# Minibinder variants against coenzyme PQQ synthesis protein D

The target was coenzyme PQQ synthesis protein D from Actinomycetes.

Target sequence: MKLRADDLTWREIDSELVVLDLRSSTYLTTNASATFLMKQLAVEKSAAELTDALMNQFAISQTDAERDVRAFVDDLDRRGLLVHS

Starting binder sequence: MILDFKRKDLAGASTPEEIAAKLKEIFDKQFDDYVKEDKIPPEQAEKDYRALIKKFEVWVEILYAELNQ

The two are predicted to dock like this:
């Protein structure tokens, strides 16, 4: 999976994101952990790769990281922000 | 945490003060829901809210410029 490349613009402010989704005319902001995951998805990643990255960056348990990644991926999917290969 | 709003949610707001008031209402509600629904620990909730407030002036500036184009 990776972030949609079309009709999506973003910029980083103080290690957090401001995102404009042109398809839905929606403005989004993310916190530090969601920002980290969104930046990982600039290239193709699996859920397992996202989980490993989150664990390493934030020093949290595998169980907590898996839950957070699942919630994050589900949220992005509902918003139409992901491309699945 | 992902918080969002649509351009139409700012309808009727035209000055920086009106935009700020509307945006604060939207973000405060969503932030409260996020803390409750995701059971965010108090320390993490404080960090997330401080970062959100710190960016508030930037958000108002961006939205004001866009709405008055």
């Amino acid at each position: 999976m990776k972030l949609r490349a079309d009709d999506l613009t973003w910029r980083e402010i103080d290690s957090e994101l401001v995102v404009l989704d042109l398809r839905s005319s929606t403005y989004l902001t993310t916190n530090a952990s969601a920002t980290f995951l969104m930046k990982q998805l600039a290239v193709e990643k699996s859920a397992a790769e996202l989980t490993d990255a989150l664990m390493n960056q934030f020093a949290i348990s595998q169980t907590d990281a898996e839950r957070d990644v699942r919630a994050f991926v589900d949220d992005l999917d509902r918003r139409g922000l992901l491309v699945h290969s | 945490m992902i918080l969002d709003f649509k351009r139409k949610d700012l309808a009727g707001a035209s000055t920086p003060e009106e935009i700020a008031a509307k945006l604060k209402e939207i973000f405060d509600k969503q932030f409260d829901d996020y803390v409750k629904e995701d059971k965010i620990p108090p320390e993490q909730a404080e960090k997330d809210y401080r970062a959100l407030i710190k960016k508030f002036e930037v958000w108002v500036e961006i939205l004001y410029a866009e709405l008055n184009q």

Nothing here was measured: every structure and every effect on binding came from computational prediction.

## Round 1: tryptophan 59 to phenylalanine, leucine 63 to valine

In the binder's second helix, Trp59 lay against target Val18, Tyr27, Leu28 and Thr29, and Leu63 against target Tyr27. Predicted binding strength for the variant was higher than for the starting design, and it became the reference.

Phe59 and Val63 kept the same partners, while binder Lys55 gained packing against target Val18 and Thr29. The smaller side chains may have let the helix settle better on the target's strands, though neither edit was tested alone.

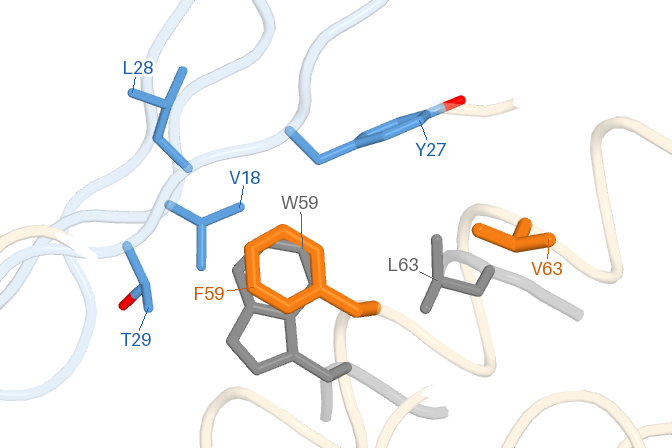
Tryptophan 59 to phenylalanine and leucine 63 to valine, with old side chains gray, new ones orange, and target Val18, Tyr27, Leu28 and Thr29 blue. In every panel, a dashed line is a polar contact in that particular model; a bond that most other predictions lack is treated as absent in the text.

## Round 2: valine 58 to isoleucine, phenylalanine 59 to methionine

Binder Val58 touched target Ile13, and its helical neighbor Phe59 covered target Val18 and Tyr27 through Thr29. Swapped into the reference, these edits impaired predicted binding.

Ile58 still reached Ile13, but Met59 held only Val18, and binder Arg7 lost its hydrogen bond to target Tyr27. A flexible chain probably covered this patch less well than a flat ring, although Ile58 may have contributed.

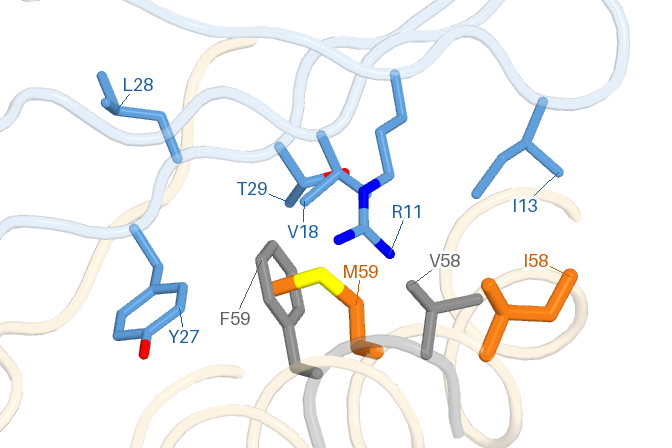
Valine 58 to isoleucine and phenylalanine 59 to methionine, with target Ile13, Val18, Tyr27 and Thr29.

## Round 3: glutamate 17 to aspartate, phenylalanine 59 to leucine

Glu17, in the binder's first helix, had no lasting target contact, whereas Phe59 spanned the patch around target Val18 and Tyr27. The modelled variant seemed to bind far less strongly than the reference.

Asp17 stayed out of contact, and Leu59 retained only Val18. The binder's N-terminus also shifted its contacts, with Met1 losing its hydrogen bonds to target Asn31 and touching Thr30 instead. Both nonaromatic replacements at position 59 thus shed the same packing, which suggested a need for the ring, though each came with another edit.

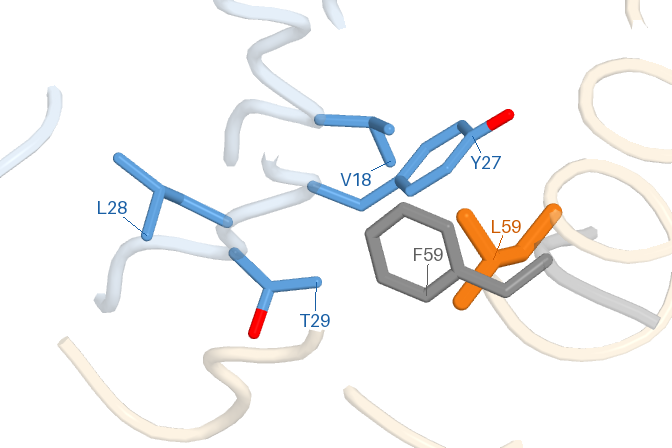
Phenylalanine 59 to leucine, with target Val18, Tyr27, Leu28 and Thr29.

## Round 4: lysine 6 to serine, arginine 7 to tyrosine

Lys6, at the end of the binder's strand, hydrogen-bonded to target Thr26. Arg7, in the following loop, bonded to target Tyr27 and paired its backbone with that of Ser25. The variant was predicted to bind less tightly than the reference.

Tyr7 preserved the backbone pairing but not the bond to Tyr27, and Ser6 only grazed target Ser25 and Thr26. The long, flexible originals probably reached polar groups that their replacements could not.

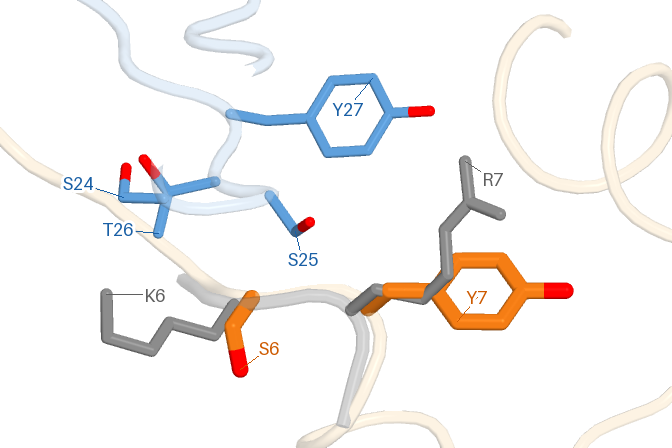
Lysine 6 to serine and arginine 7 to tyrosine, beside target Ser24 through Tyr27.

## Round 5: aspartate 4 to glycine, aspartate 48 to glutamate

Asp4, in the binder's strand, rested on target Thr26 and Leu28 and formed a salt bridge with Arg79. In the reference, Asp48 of the second helix sat near the like charge of target Glu16. For the modelled complex, the pair was affinity-enhancing, and both edits were carried forward.

Glu48 hydrogen-bonded to target Asn31. Gly4 made little contact, but target Arg79 now bonded to the backbone of binder Ile2, and binder Phe27 met target Thr29. Reduced repulsion and these new contacts may have outweighed the lost salt bridge, but the edits' shares could not be separated.

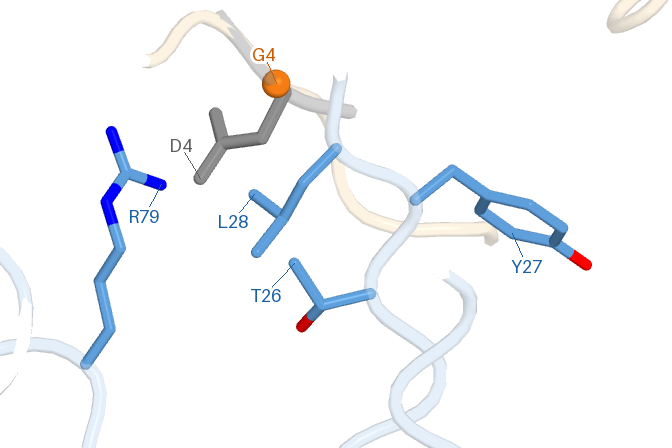
Aspartate 4 to glycine, with target Thr26, Tyr27, Leu28 and Arg79.

## Round 6: lysine 6 to threonine, glutamate 66 to valine

Binder Lys6 bonded to target Thr26, while Glu66, late in the second helix, both touched and hydrogen-bonded to target Tyr27. The computed effect on binding was unfavorable.

Thr6 and Val66 made only glancing contact, and binder Arg7 also lost its bond to Tyr27. As in round 4, the likely cost was the loss of hydrogen bonds around target Thr26 and Tyr27. Threonine offered less reach, and valine no polar group.

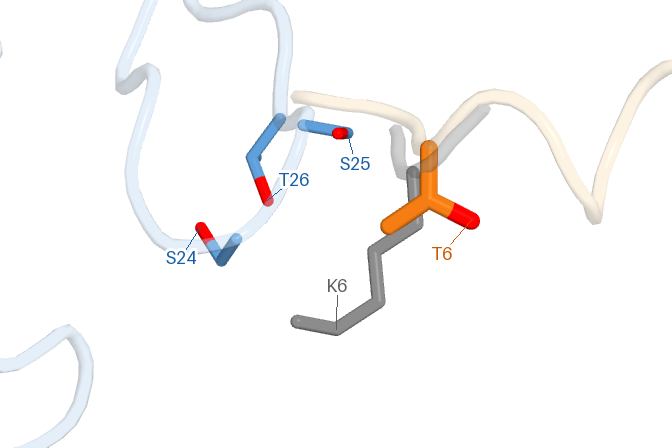
Lysine 6 to threonine, near target Ser24, Ser25 and Thr26.

## Round 7: leucine 3 to methionine, isoleucine 62 to glutamine

Leu3 of the binder's strand paired backbones with target Thr29, and Ile62 of the second helix leaned on target Leu20. Predicted binding strength came out lower than for the reference.

Met3 kept the pairing, but Gln62 left Leu20 and merely brushed target Val18 and Tyr27. Binder Lys6 and Phe27 also lost their contacts with target Thr26 and Thr29, respectively. Trading a hydrophobic contact for a polar amide was a plausible cause, though not an isolated one.

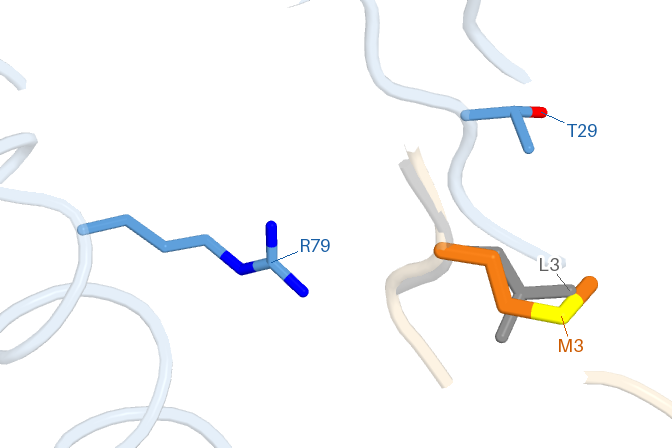
Leucine 3 to methionine, with target Thr29 and Arg79.

## Round 8: methionine 1 to arginine, alanine 51 to aspartate

Binder Met1 held target Asn31 through packing and backbone hydrogen bonds, and Ala51, in the second helix, scarcely reached target Glu16. Placed in the reference, the edits severely impaired predicted binding.

Arg1 retained the Asn31 contacts, but Asp51 put a negative charge beside Glu16, and binder Tyr34 and Glu48 lost their bonds to Asn31. Repulsion may have disturbed the seating of the helices, although an effect of the arginine could not be excluded.

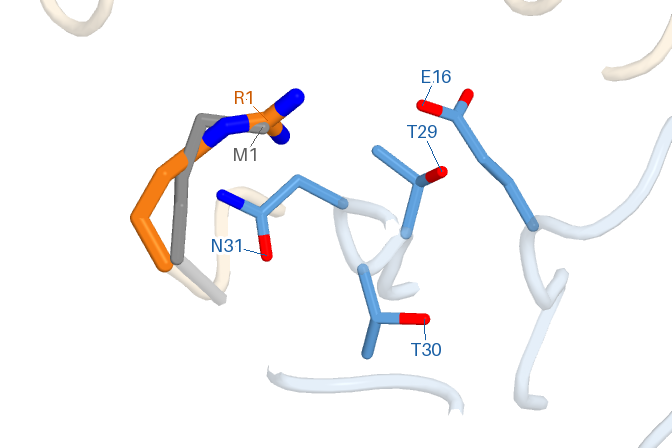
Methionine 1 to arginine, with target Glu16, Thr29, Thr30 and Asn31.

## Round 9: isoleucine 2 to lysine, alanine 51 to histidine

Ile2, in the binder's strand, nestled among target Leu28, Phe72, Leu76 and Arg79, while binder Ala51 lay just within reach of target Glu16. In the prediction, the variant appeared to bind far less strongly than the reference.

The binder could not be placed reliably, so its new contacts were unknown. Lysine would presumably have brought a charge into a largely hydrophobic pocket beside an arginine, but His51 may also have mattered.

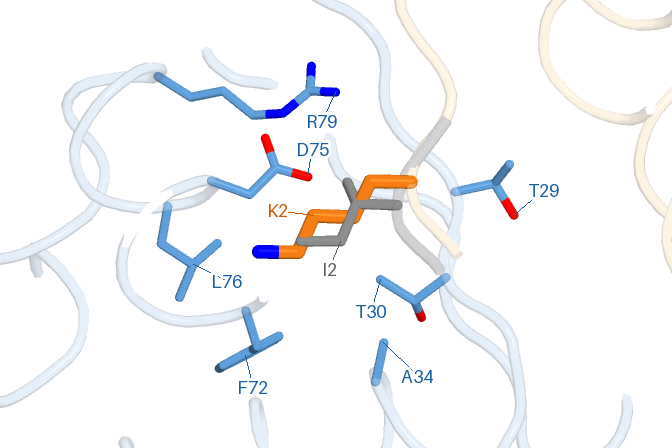
Isoleucine 2 to lysine, laid onto the earlier design's pose, with target Phe72, Asp75, Leu76 and Arg79.

## Round 10: phenylalanine 56 to methionine

Phe56, in the binder's second helix, made no persistent contact with the target. The variant was expected to bind more tightly than the reference, and replaced it.

Met56 made no such contact either, though binder Arg7 gained packing against target Tyr27. The contacts did little to explain the gain; repacking within the binder was one possibility.

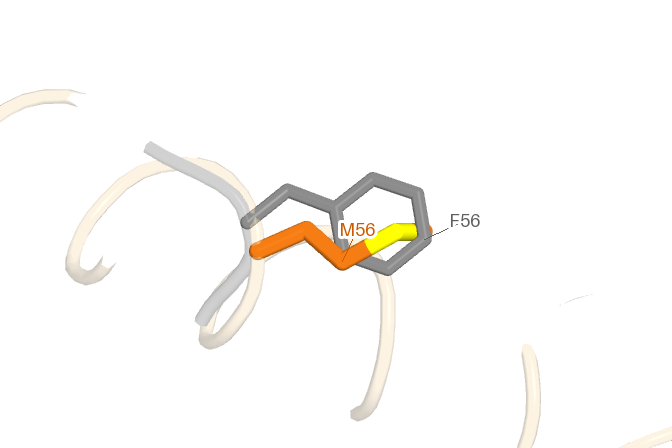
Phenylalanine 56 to methionine, with no target residue close enough to draw.

## Round 11: leucine 3 to glycine

Binder Leu3 engaged target Thr29 through a backbone hydrogen bond. In the computed complex, the edit was affinity-reducing.

Gly3 kept that bond, but binder Ile2 lost contact with target Leu28, even as binder Lys55 gained packing on target Glu16. Glycine may have loosened the strand here. Its presence in the improved variant of round 5, one position along, suggested that any such cost depended on the site.

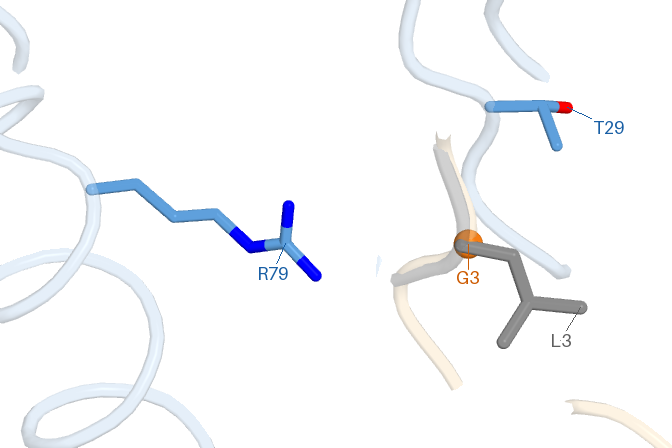
Leucine 3 to glycine, with target Thr29 and Arg79.

## Round 12: isoleucine 2 to tyrosine

Binder Ile2 occupied the pocket of target Leu28, Phe72, Leu76 and Arg79, with its backbone bonded to Arg79. The predicted effect on binding was strongly unfavorable.

Tyr2 touched the same residues but lost the hydrogen bond. That alone seemed little for so large a drop, and the bulky, polar-tipped ring probably fitted the pocket worse than compact isoleucine.

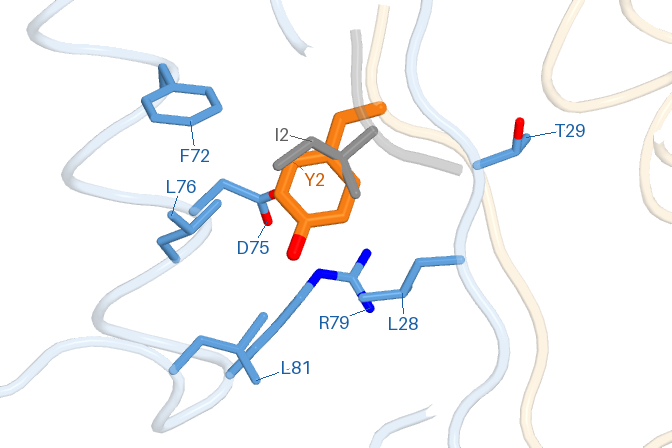
Isoleucine 2 to tyrosine, among target Leu28, Phe72, Leu76 and Arg79.

## Round 13: phenylalanine 5 to histidine

Phe5, in the binder's strand, lay against target Tyr27 and paired with its backbone. Modelled binding strength was far lower than for the reference.

His5 kept both interactions, so the contacts did not explain the loss. A smaller, more polar ring may have been less suited to burial against the tyrosine.

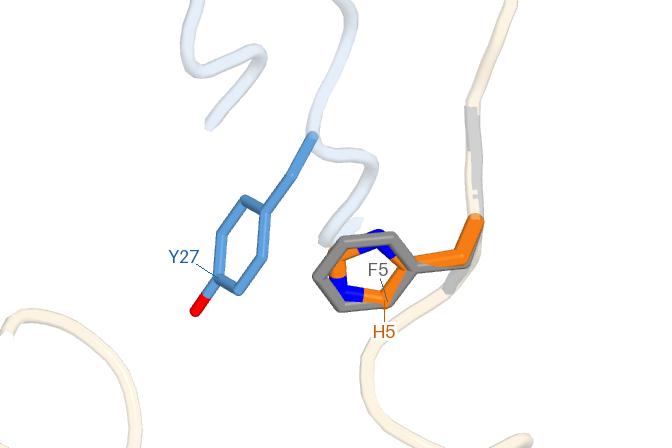
Phenylalanine 5 to histidine, beside target Tyr27.

## Round 14: glutamate 37 to asparagine

Glu37, in the binder's first helix, had no regular partner on the target. Introduced into the reference, the edit left predicted binding about the same and was not kept.

Asn37 found no partner either, consistent with a position whose charge mattered little to the interface.

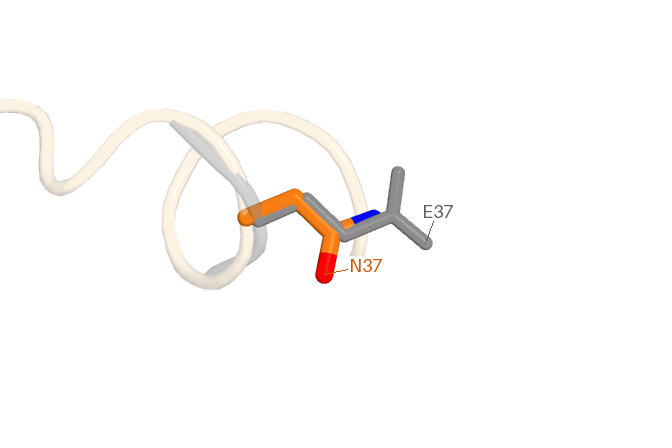
Glutamate 37 to asparagine, with no target residue near enough to show.

## Round 15: leucine 3 to arginine, valine 58 to lysine

Binder Leu3 paired with the backbone of target Thr29, and binder Val58 rested on target Ile13. The variant seemed, by prediction, to bind far less strongly than the reference.

No dependable arrangement of the complex emerged. Both edits replaced hydrophobic side chains with positive charges, and lysine probably suited Ile13 poorly, but the loss could not be assigned to either.

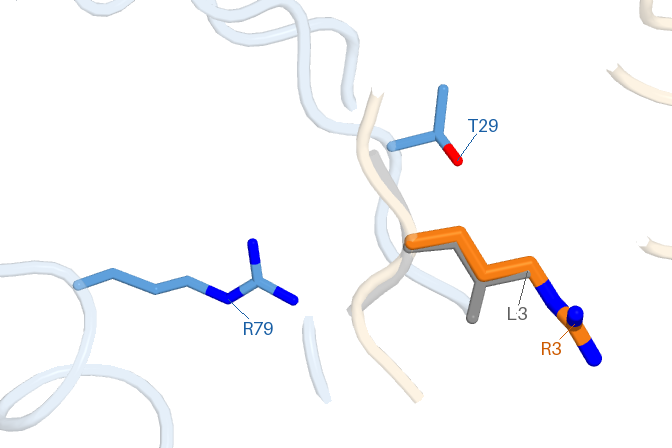
Leucine 3 to arginine, with target Thr29 and Arg79.

## Round 16: phenylalanine 5 to tyrosine, phenylalanine 27 to glutamine

Binder Phe5 sat against target Tyr27, and binder Phe27, in the first helix, against target Thr29. The variant was computed to bind less tightly than the reference.

Tyr5 kept its contacts and added Thr29, which Gln27 no longer reached. New packing appeared elsewhere, but binder Arg7 and Tyr34 lost their hydrogen bonds to target Tyr27 and Asn31, and binder Lys55 left target Val18. Added polarity at either edited position may have disturbed the packing between the binder's strand and helices.

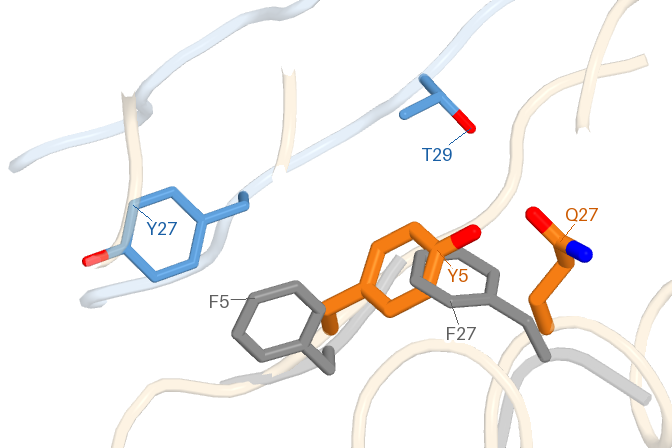
Phenylalanine 5 to tyrosine and phenylalanine 27 to glutamine, with target Tyr27 and Thr29.

## The final design

The best design was the reference from round 10, predicted to bind far better than the start. It carried aspartate 4 to glycine, aspartate 48 to glutamate, phenylalanine 56 to methionine, tryptophan 59 to phenylalanine and leucine 63 to valine.

Final binder sequence: MILGFKRKDLAGASTPEEIAAKLKEIFDKQFDDYVKEDKIPPEQAEKEYRALIKKMEVFVEIVYAELNQ

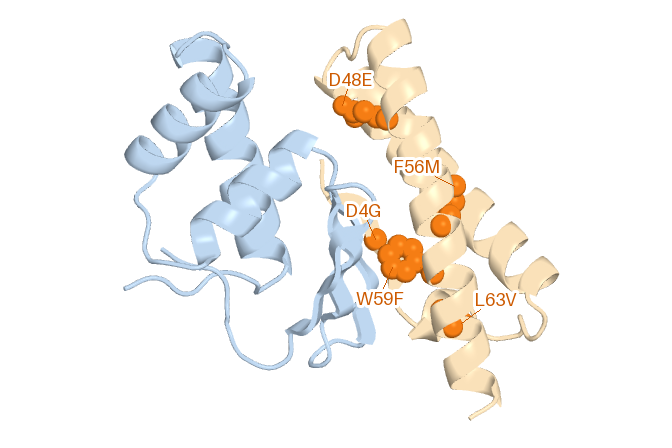
The final complex, with the target pale blue, the binder pale orange, and side chains that differ from the start as orange spheres.

## What this target wanted from a binder

The predictions favored a binder strand paired along target Ser25 to Asn31 through the backbones of binder positions 1, 3, 5 and 7. The clearest side-chain preferences, each from a single edit, were compact, hydrophobic Ile2 in the pocket by target Phe72 and Leu76, nonpolar, aromatic Phe5 against target Tyr27, leucine over glycine at position 3, and methionine over phenylalanine at position 56, outside the direct interface.

On the less certain evidence of paired edits, they favored a phenyl ring at binder position 59, hydrophobic side chains at 27, 58 and 62, and long polar ones at 6, 7, 48 and 66 to reach target Thr26, Tyr27 and Asn31. Binder Lys54 and Lys55 formed salt bridges with target Asp14 and Glu16 in the final model but were never varied. The predictions argued against charge or a large ring at binder position 2, a polar ring at 5, nonaromatic side chains at 59, positive charges at 3 and 58 together, and negative charge beside target Glu16.